# Shaping a nanobody against a PilZ domain-containing protein

The surface this nanobody covers is a strand and the nearby loops of a PilZ domain-containing protein from Uliginosibacterium. Every structure and binding effect here is a computer prediction, not a measurement.

Target: MLDASDKEPDCSMLTQRERERRAALRRRIDWPLLVTRTTGELLACHAVDVSEEGLRLRSAHAFAPGSLLRLRLQIPGQGECILRSRVCYQVLESDSILTGVRFEQVPPQWGDWLRMAQRC

Starting nanobody: DVQLVESGGGLVQPGGSLRLSCAASGRRFSLLSMGWFRQAPGKEREFVVAIYRGGTTDDAVSLEGRFTISRDNAKNTVYLQINSLRPEDTAVYYCASSRIWGDEKLRYPEDYDYWGQGTLVTVSS

Predicted complex (target, then binder):
């Protein structure tokens, strides 16, 4: 008798250690976000989770892996933050595209801002 | 939501060539990354090649460039061209698709969401 109920969808190309590190550092949010493409076009969307090292955004538009994005993120209680980021991956969803980015640099106070925003 | 059907397998002579096709059903084919895997008798499923949404490709180094993937978004079809066939290329070849398009390569079966039933390639001795 075989047990066929054993598998959740494997949603990651990352090693087990990398998945654990990213999950432990991320916080769910719903913060307004403007993305500037290299063409100068501005795209309004939302950040859906965030960590000290990166965020995921949801949009109707695709961003090629390796692309550099300028993100204008609205942090509740703190105002707007400019983040220079590199696209790591996209996941196709039913009605949208989920884009994961890694920050290339963050302001020195970034961690404090994240902690403060959680208290709002 | 994606169904994949491979075709083009068969018996070939060593040194020959073969072209496999993978017909995809479902919406938004052009937004998917596609790959080919193979499984020889008694072995685990092995990565062959991938083509990502942006058109870049990735192939297993051990296959020495003998395997070329291409896609035709208008026909919802992915192809695998196999050249200089060797007896060790005998395997069931699987087409797979992934919703992921990333900076890391999609080389593991766990990276893929949908799979075809496979097509058998036999290289005679």
């Amino acid at each position: 008798m075989l047990d066929a109920s054993d598998k959740e969808p494997d949603c990651s190309m990352l090693t087990q250690r990398e998945r654990e590190r990213r999950a432990a550092l991320r916080r769910r949010i719903d913060w307004p976000l403007l993305v500037t493409r290299t063409t100068g076009e501005l795209l309004a969307c939302h950040a859906v989770d965030v960590s000290e090292e990166g965020l995921r955004l949801r949009s109707a538009h695709a961003f090629a892996p390796g692309s550099l994005l300028r993100l204008r993120l609205q942090i509740p209680g703190q105002g707007e933050c400019i983040l220079r980021s590199r696209v790591c991956y996209q996941v196709l969803e039913s009605d949208s595209i989920l884009t994961g980015v890694r920050f290339e640099q963050v302001p020195p106070q970034w961690g404090d801002w994240l902690r403060m925003a959680q208290r709002c | 939501d994606v169904q994949l059907v491979e075709s083009g397998g068969g018996l070939v002579q060593p040194g020959g060539s073969l072209r496999l096709s993978c017909a995809a059903s479902g919406r938004r084919f052009s937004l998917l990354s596609m790959g080919w895997f193979r499984q020889a008798p008694g072995k685990e499923r092995e990565f062959v090649v991938a083509i990502y949404r942006g058109g870049t490709t990735d192939d297993a180094v051990s296959l020495e460039g003998r395997f070329t993937i291409s896609r035709d978004n208008a026909k919802n079809t992915v192809y695998l061209q196999i050249n200089s066939l060797r007896p060790e290329d005998t395997a069931v070849y699987y087409c797979a698709s992934s919703r992921i398009w990333g900076d890391e390569k999609l080389r593991y079966p766990e990276d893929y969401d949908y799979w075809g039933q496979g097509t058998l390639v036999t290289v005679s001795s």

Residues are numbered sequentially along each chain, not by an antibody scheme. Each candidate is compared with the parent, the best design so far. Mutations are always in the binder, whose recognition loops are CDR1, CDR2 and CDR3.

## R28K/I100S

What do lysine in CDR1 and serine in CDR3 do? The candidate scores below the parent and has no reliable pose. Binder R28 rests on target L92 and hydrogen-bonds to the E93 backbone, while I100 grazes target Q90 and V91. Lysine keeps the charge without arginine's flat tip, and serine removes hydrophobic bulk; either could matter.

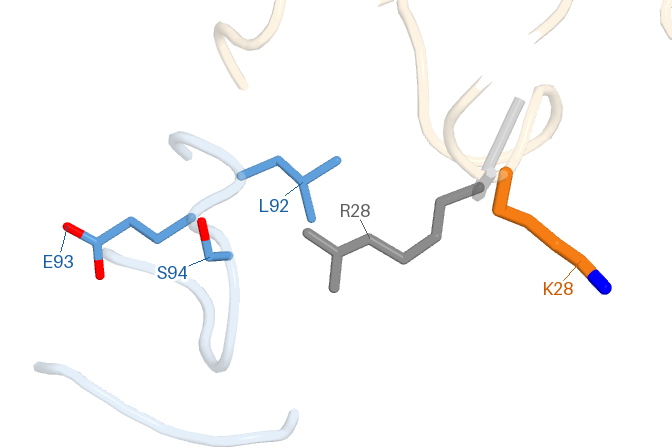
R28K on the parent's pose near target L92, E93 and S94, with the old side chain gray, the new one orange and target residues blue. Throughout, dashed lines are the polar contacts of just the one model drawn; the text follows the consensus of the predictions, so the two can differ.

## L31Y/D111E

How do larger side chains fare in CDR1 and CDR3? They score below the parent, without a dependable pose. Binder L31 lies against target L92, whereas D111 has no steady contact. Tyrosine may crowd the leucine pair, but its effect is not isolated.

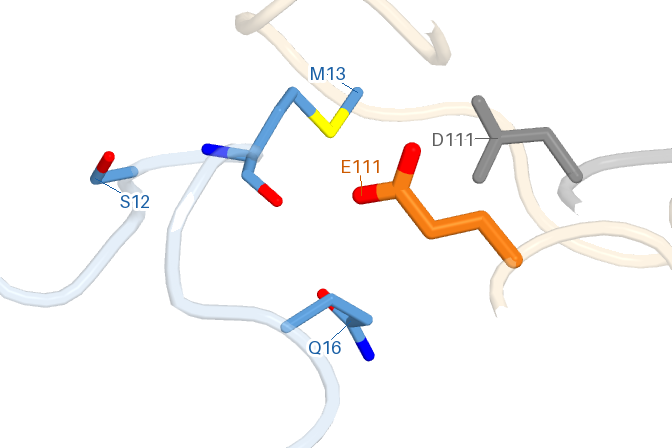
D111E near target S12, M13 and Q16.

## R28W

What about tryptophan in CDR1? This scores below the parent, and its placement is uncertain. Tryptophan could cover target L92, but its rigid ring may be unable to reach the E93 backbone as arginine does.

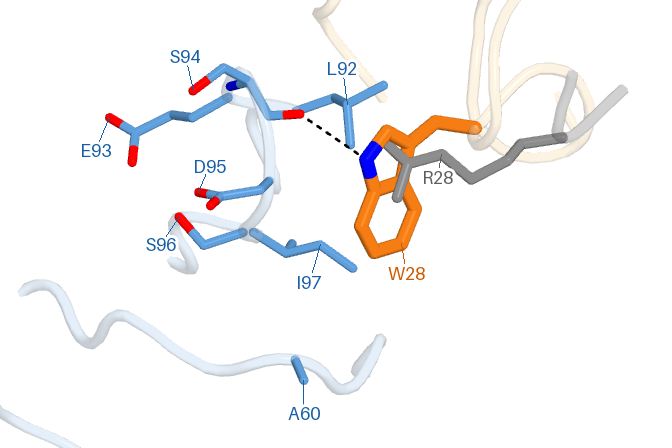
R28W beside target L92 through I97.

## Y108R

Does arginine in CDR3 change anything? The candidate scores about level with the parent. Binder Y108 has no steady contact, and R108 ends up near target R19, a like charge, with no evident gain. The parent stays.

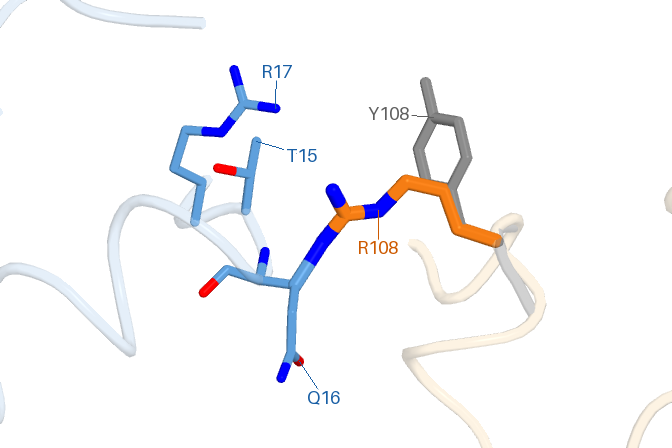
Y108R near target T15, Q16 and R17, with the old binder laid onto the new pose.

## R53I/L106F

What follows from hydrophobic replacements in CDR2 and CDR3? The pair scores below the parent and yields no trustworthy pose. Binder R53 only brushes target A62, Q90 and I97, and L106 has no steady partner, so the contacts leave the drop unexplained.

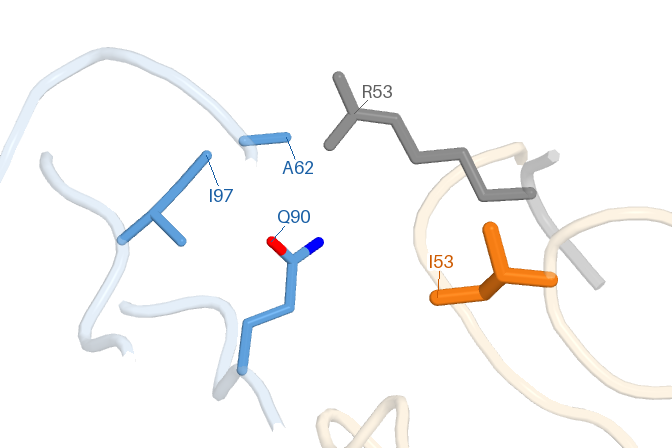
R53I near target A62, Q90 and I97.

## I100N/D103N

How do two asparagines in CDR3 compare? They score below the parent, with no convincing pose. Binder I100 skims target Q90 and V91, and D103 bonds backbone to backbone with target C88. Asparagine could keep that bond in principle, so lost hydrophobic surface or a changed loop shape may be responsible.

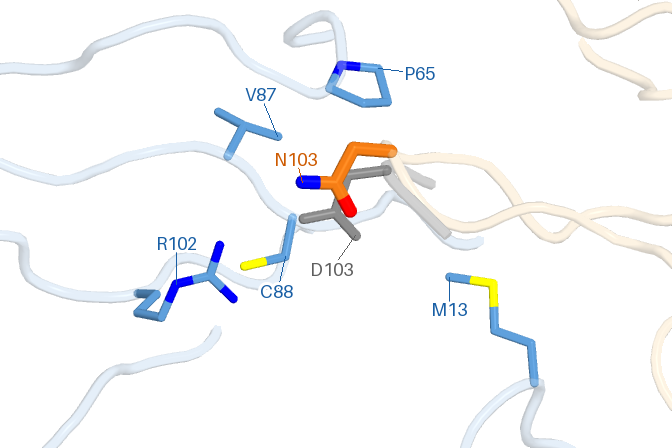
D103N on the parent's pose near target M13, P65, V87 and C88.

## R28I/L32F

What if CDR1 takes isoleucine and phenylalanine? The result scores below the parent, and the pose is unresolved. Isoleucine's side chain cannot replace R28's hydrogen bond to target E93, and phenylalanine adds bulk where binder L32 just reaches target L92. Their effects cannot be separated.

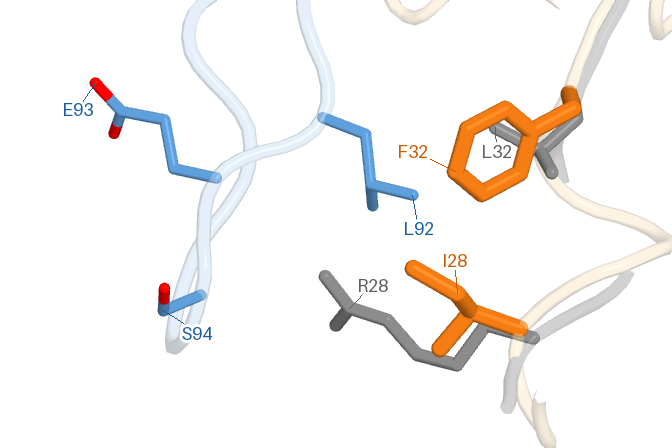
R28I/L32F on the parent's pose beside target L92, E93 and S94.

## R28Y/R99L

What happens when arginines in CDR1 and CDR3 are both replaced? The candidate scores below the parent and lacks a reliable pose. Both lie against target L92. Binder R99 also contacts V91 and hydrogen-bonds to the L92 backbone through both main chain and side chain. Leucine cannot make the side-chain bond, and tyrosine may miss R28's bond to target E93.

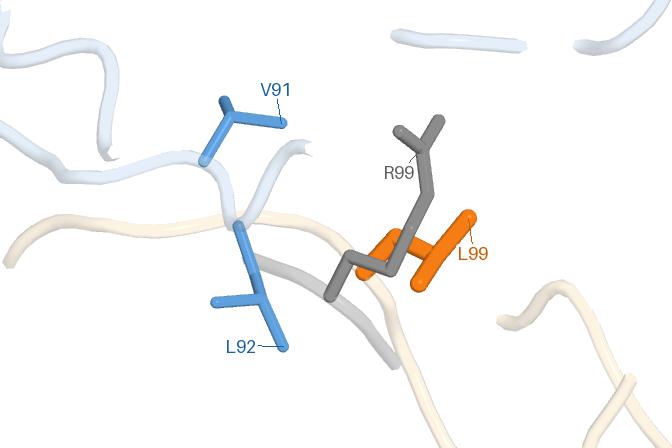
R99L on the parent's pose beside target V91 and L92.

## R99Y/E104D

How does CDR3 take tyrosine and a shorter acid? This pair scores below the parent, with no clear placement. Tyrosine may not reproduce R99's blend of flexible packing and hydrogen bonding at target V91 and L92. Binder E104 only grazes target M13 and L14, but its shortening could contribute.

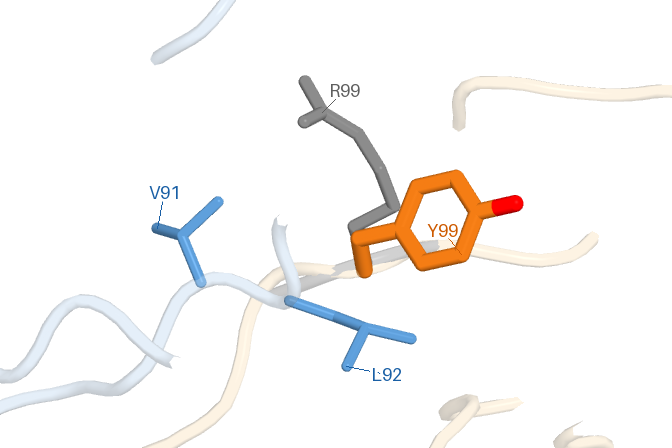
R99Y on the parent's pose beside target V91 and L92.

## W101M

What does methionine do in the middle of CDR3? It scores below the parent, leaving the pose in doubt. Binder W101 lies on target A64 and P65 and pairs its backbone with Q90. Aromatic rings sit well against proline, and a thin, flexible chain probably covers this patch less effectively.

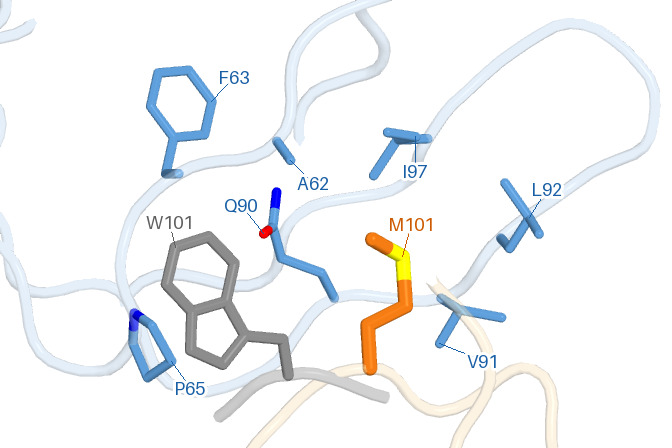
W101M near target A62, P65 and Q90.

## R27K/D111S

Do lysine in CDR1 and serine in CDR3 make a difference? The candidate scores about the same as the parent. Neither position holds a steady contact before or after. The pose shifts and binder W101 gains packing on target Q90, but the mutations are not kept.

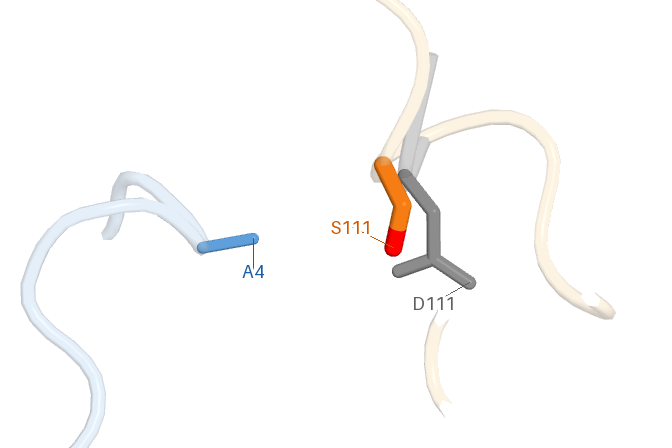
D111S near target A4, with the old binder laid onto the new pose.

## I100Y/D103L

What do tyrosine and leucine bring to CDR3? They score above the parent and are carried forward. Where I100 only skimmed the strand, Y100 lies against target R19 and Y89. L103 keeps the backbone bond to target C88 and adds packing on C11 and P65, while binder E104 gains a hydrogen bond to the target L14 backbone. The ring plausibly suits its flat neighbours, and leucine its nonpolar ones, but neither earns the credit alone.

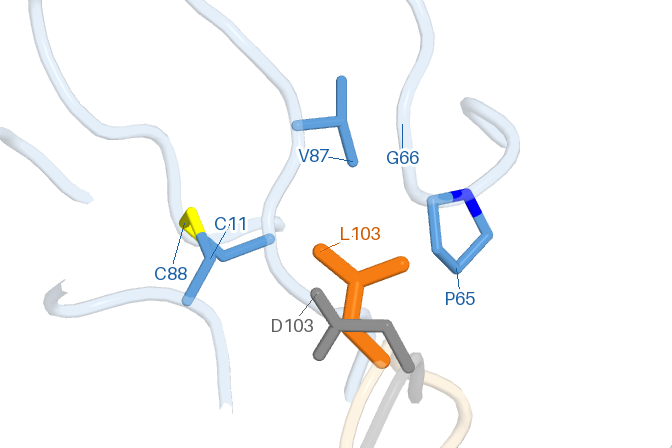
D103L near target C11, P65 and C88, with the old binder laid onto the new pose.

## R53Q

How does glutamine fare in CDR2? It scores above the parent, and Q53 joins Y100 and L103 in the new one. Like arginine, it only brushes target A62 and Q90, though binder W101 now packs on Q90. A smaller, neutral but still polar side chain may let neighbours settle; the local contacts offer little explanation.

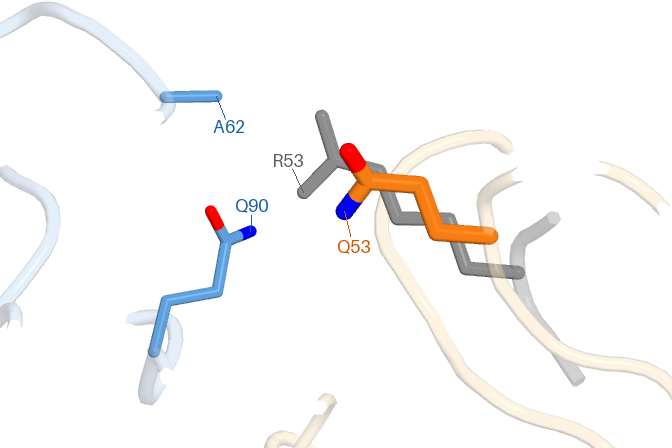
R53Q near target A62 and Q90.

## Y100H/D113T

What comes of histidine and threonine in CDR3? The candidate scores far below the parent and has no dependable pose. In this parent, Y100 packs against target R19 and Y89 and also hydrogen-bonds to R19, while binder D113 has no steady contact. Histidine's smaller ring may fall short, although D113T could also disturb the loop.

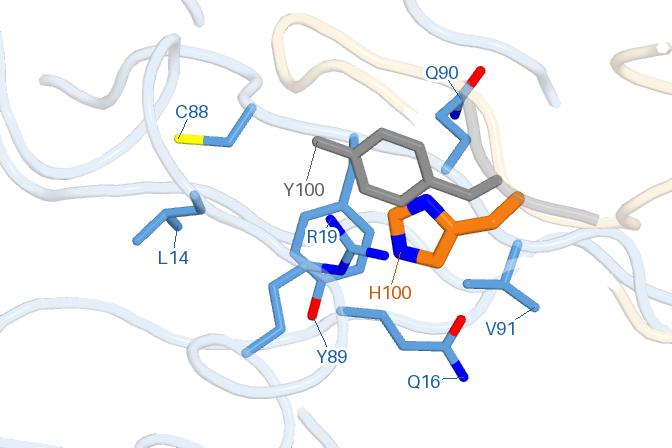
Y100H near target R19, Y89 and Q90.

## L103R

What if this CDR3 leucine becomes arginine? The mutation scores below the parent. L103 rests on target P65 and holds the backbone bond to C88; R103 loses both and contacts target S12 instead. A long, charged side chain seems to pull this position off the strand.

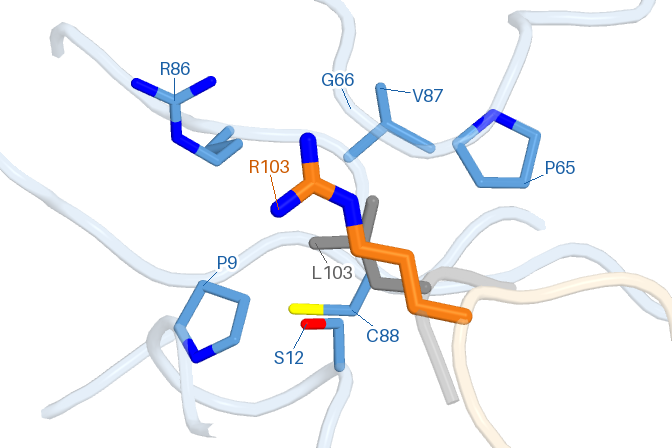
L103R near target S12, P65 and C88.

## K105P/Y108R

How do proline and arginine work together in CDR3? They score above the parent, and both are kept. Position 105 has no steady contact either way, while R108 packs on target T15 where tyrosine had no partner. Proline may stiffen the loop and position the arginine. Y108R alone was neutral in an earlier parent, so the gain could reflect proline, the pairing or the intervening mutations.

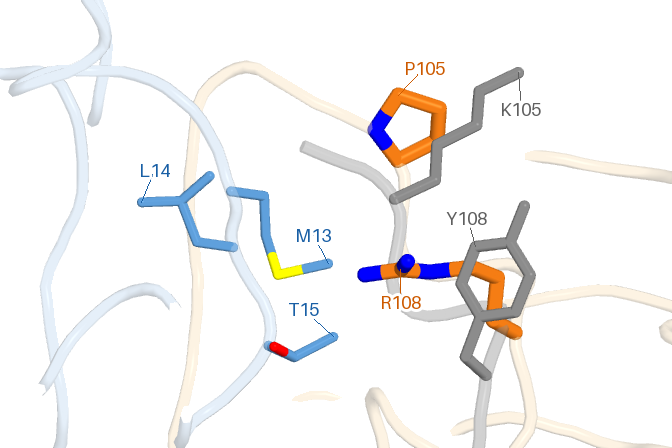
K105P/Y108R near target M13, L14 and T15.

## The resulting design

The best design carries R53Q/I100Y/D103L/K105P/Y108R. It scores far above the start, with a moderately confident predicted interface.

Final nanobody: DVQLVESGGGLVQPGGSLRLSCAASGRRFSLLSMGWFRQAPGKEREFVVAIYQGGTTDDAVSLEGRFTISRDNAKNTVYLQINSLRPEDTAVYYCASSRYWGLEPLRRPEDYDYWGQGTLVTVSS

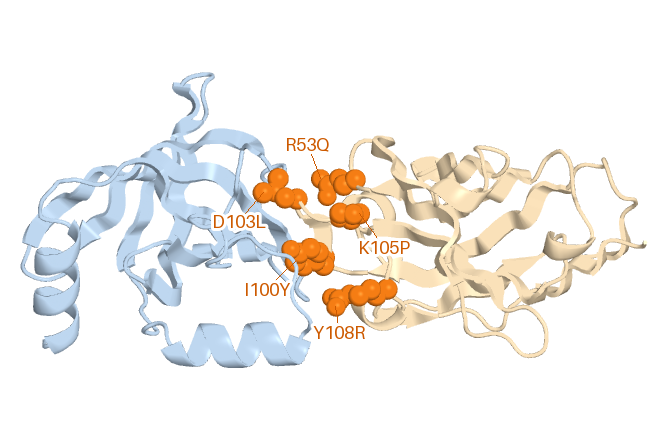
The whole complex, with the target pale blue, the binder pale orange and side chains that differ from the start as orange spheres.

## What this target wants

The predictions favor a CDR3 that follows the target strand, with binder R99, W101 and L103 pairing backbones with target L92, Q90 and C88. Side chains then cover the surroundings: tryptophan at 101 on target A64, P65 and Q90, leucine at 103 on C11, P65 and C88, and tyrosine at 100 on R19 and Y89.

Around target L92, they favor keeping binder leucines 31 and 32 and arginines 28 and 99, which combine packing with hydrogen bonds to the target backbone. At the edges of the final model, binder Q53 hydrogen-bonds to target Q90, R27 forms a salt bridge with D95, E104 rests on S12 and M13, and R108 meets T15, with P105 possibly shaping the loop.

The clearest things to avoid are tryptophan at binder 28, methionine at 101 and arginine at 103, each disfavored on its own. Replacing R99 or putting a smaller polar residue at 100 also looks unfavorable, though that evidence comes only from paired mutations.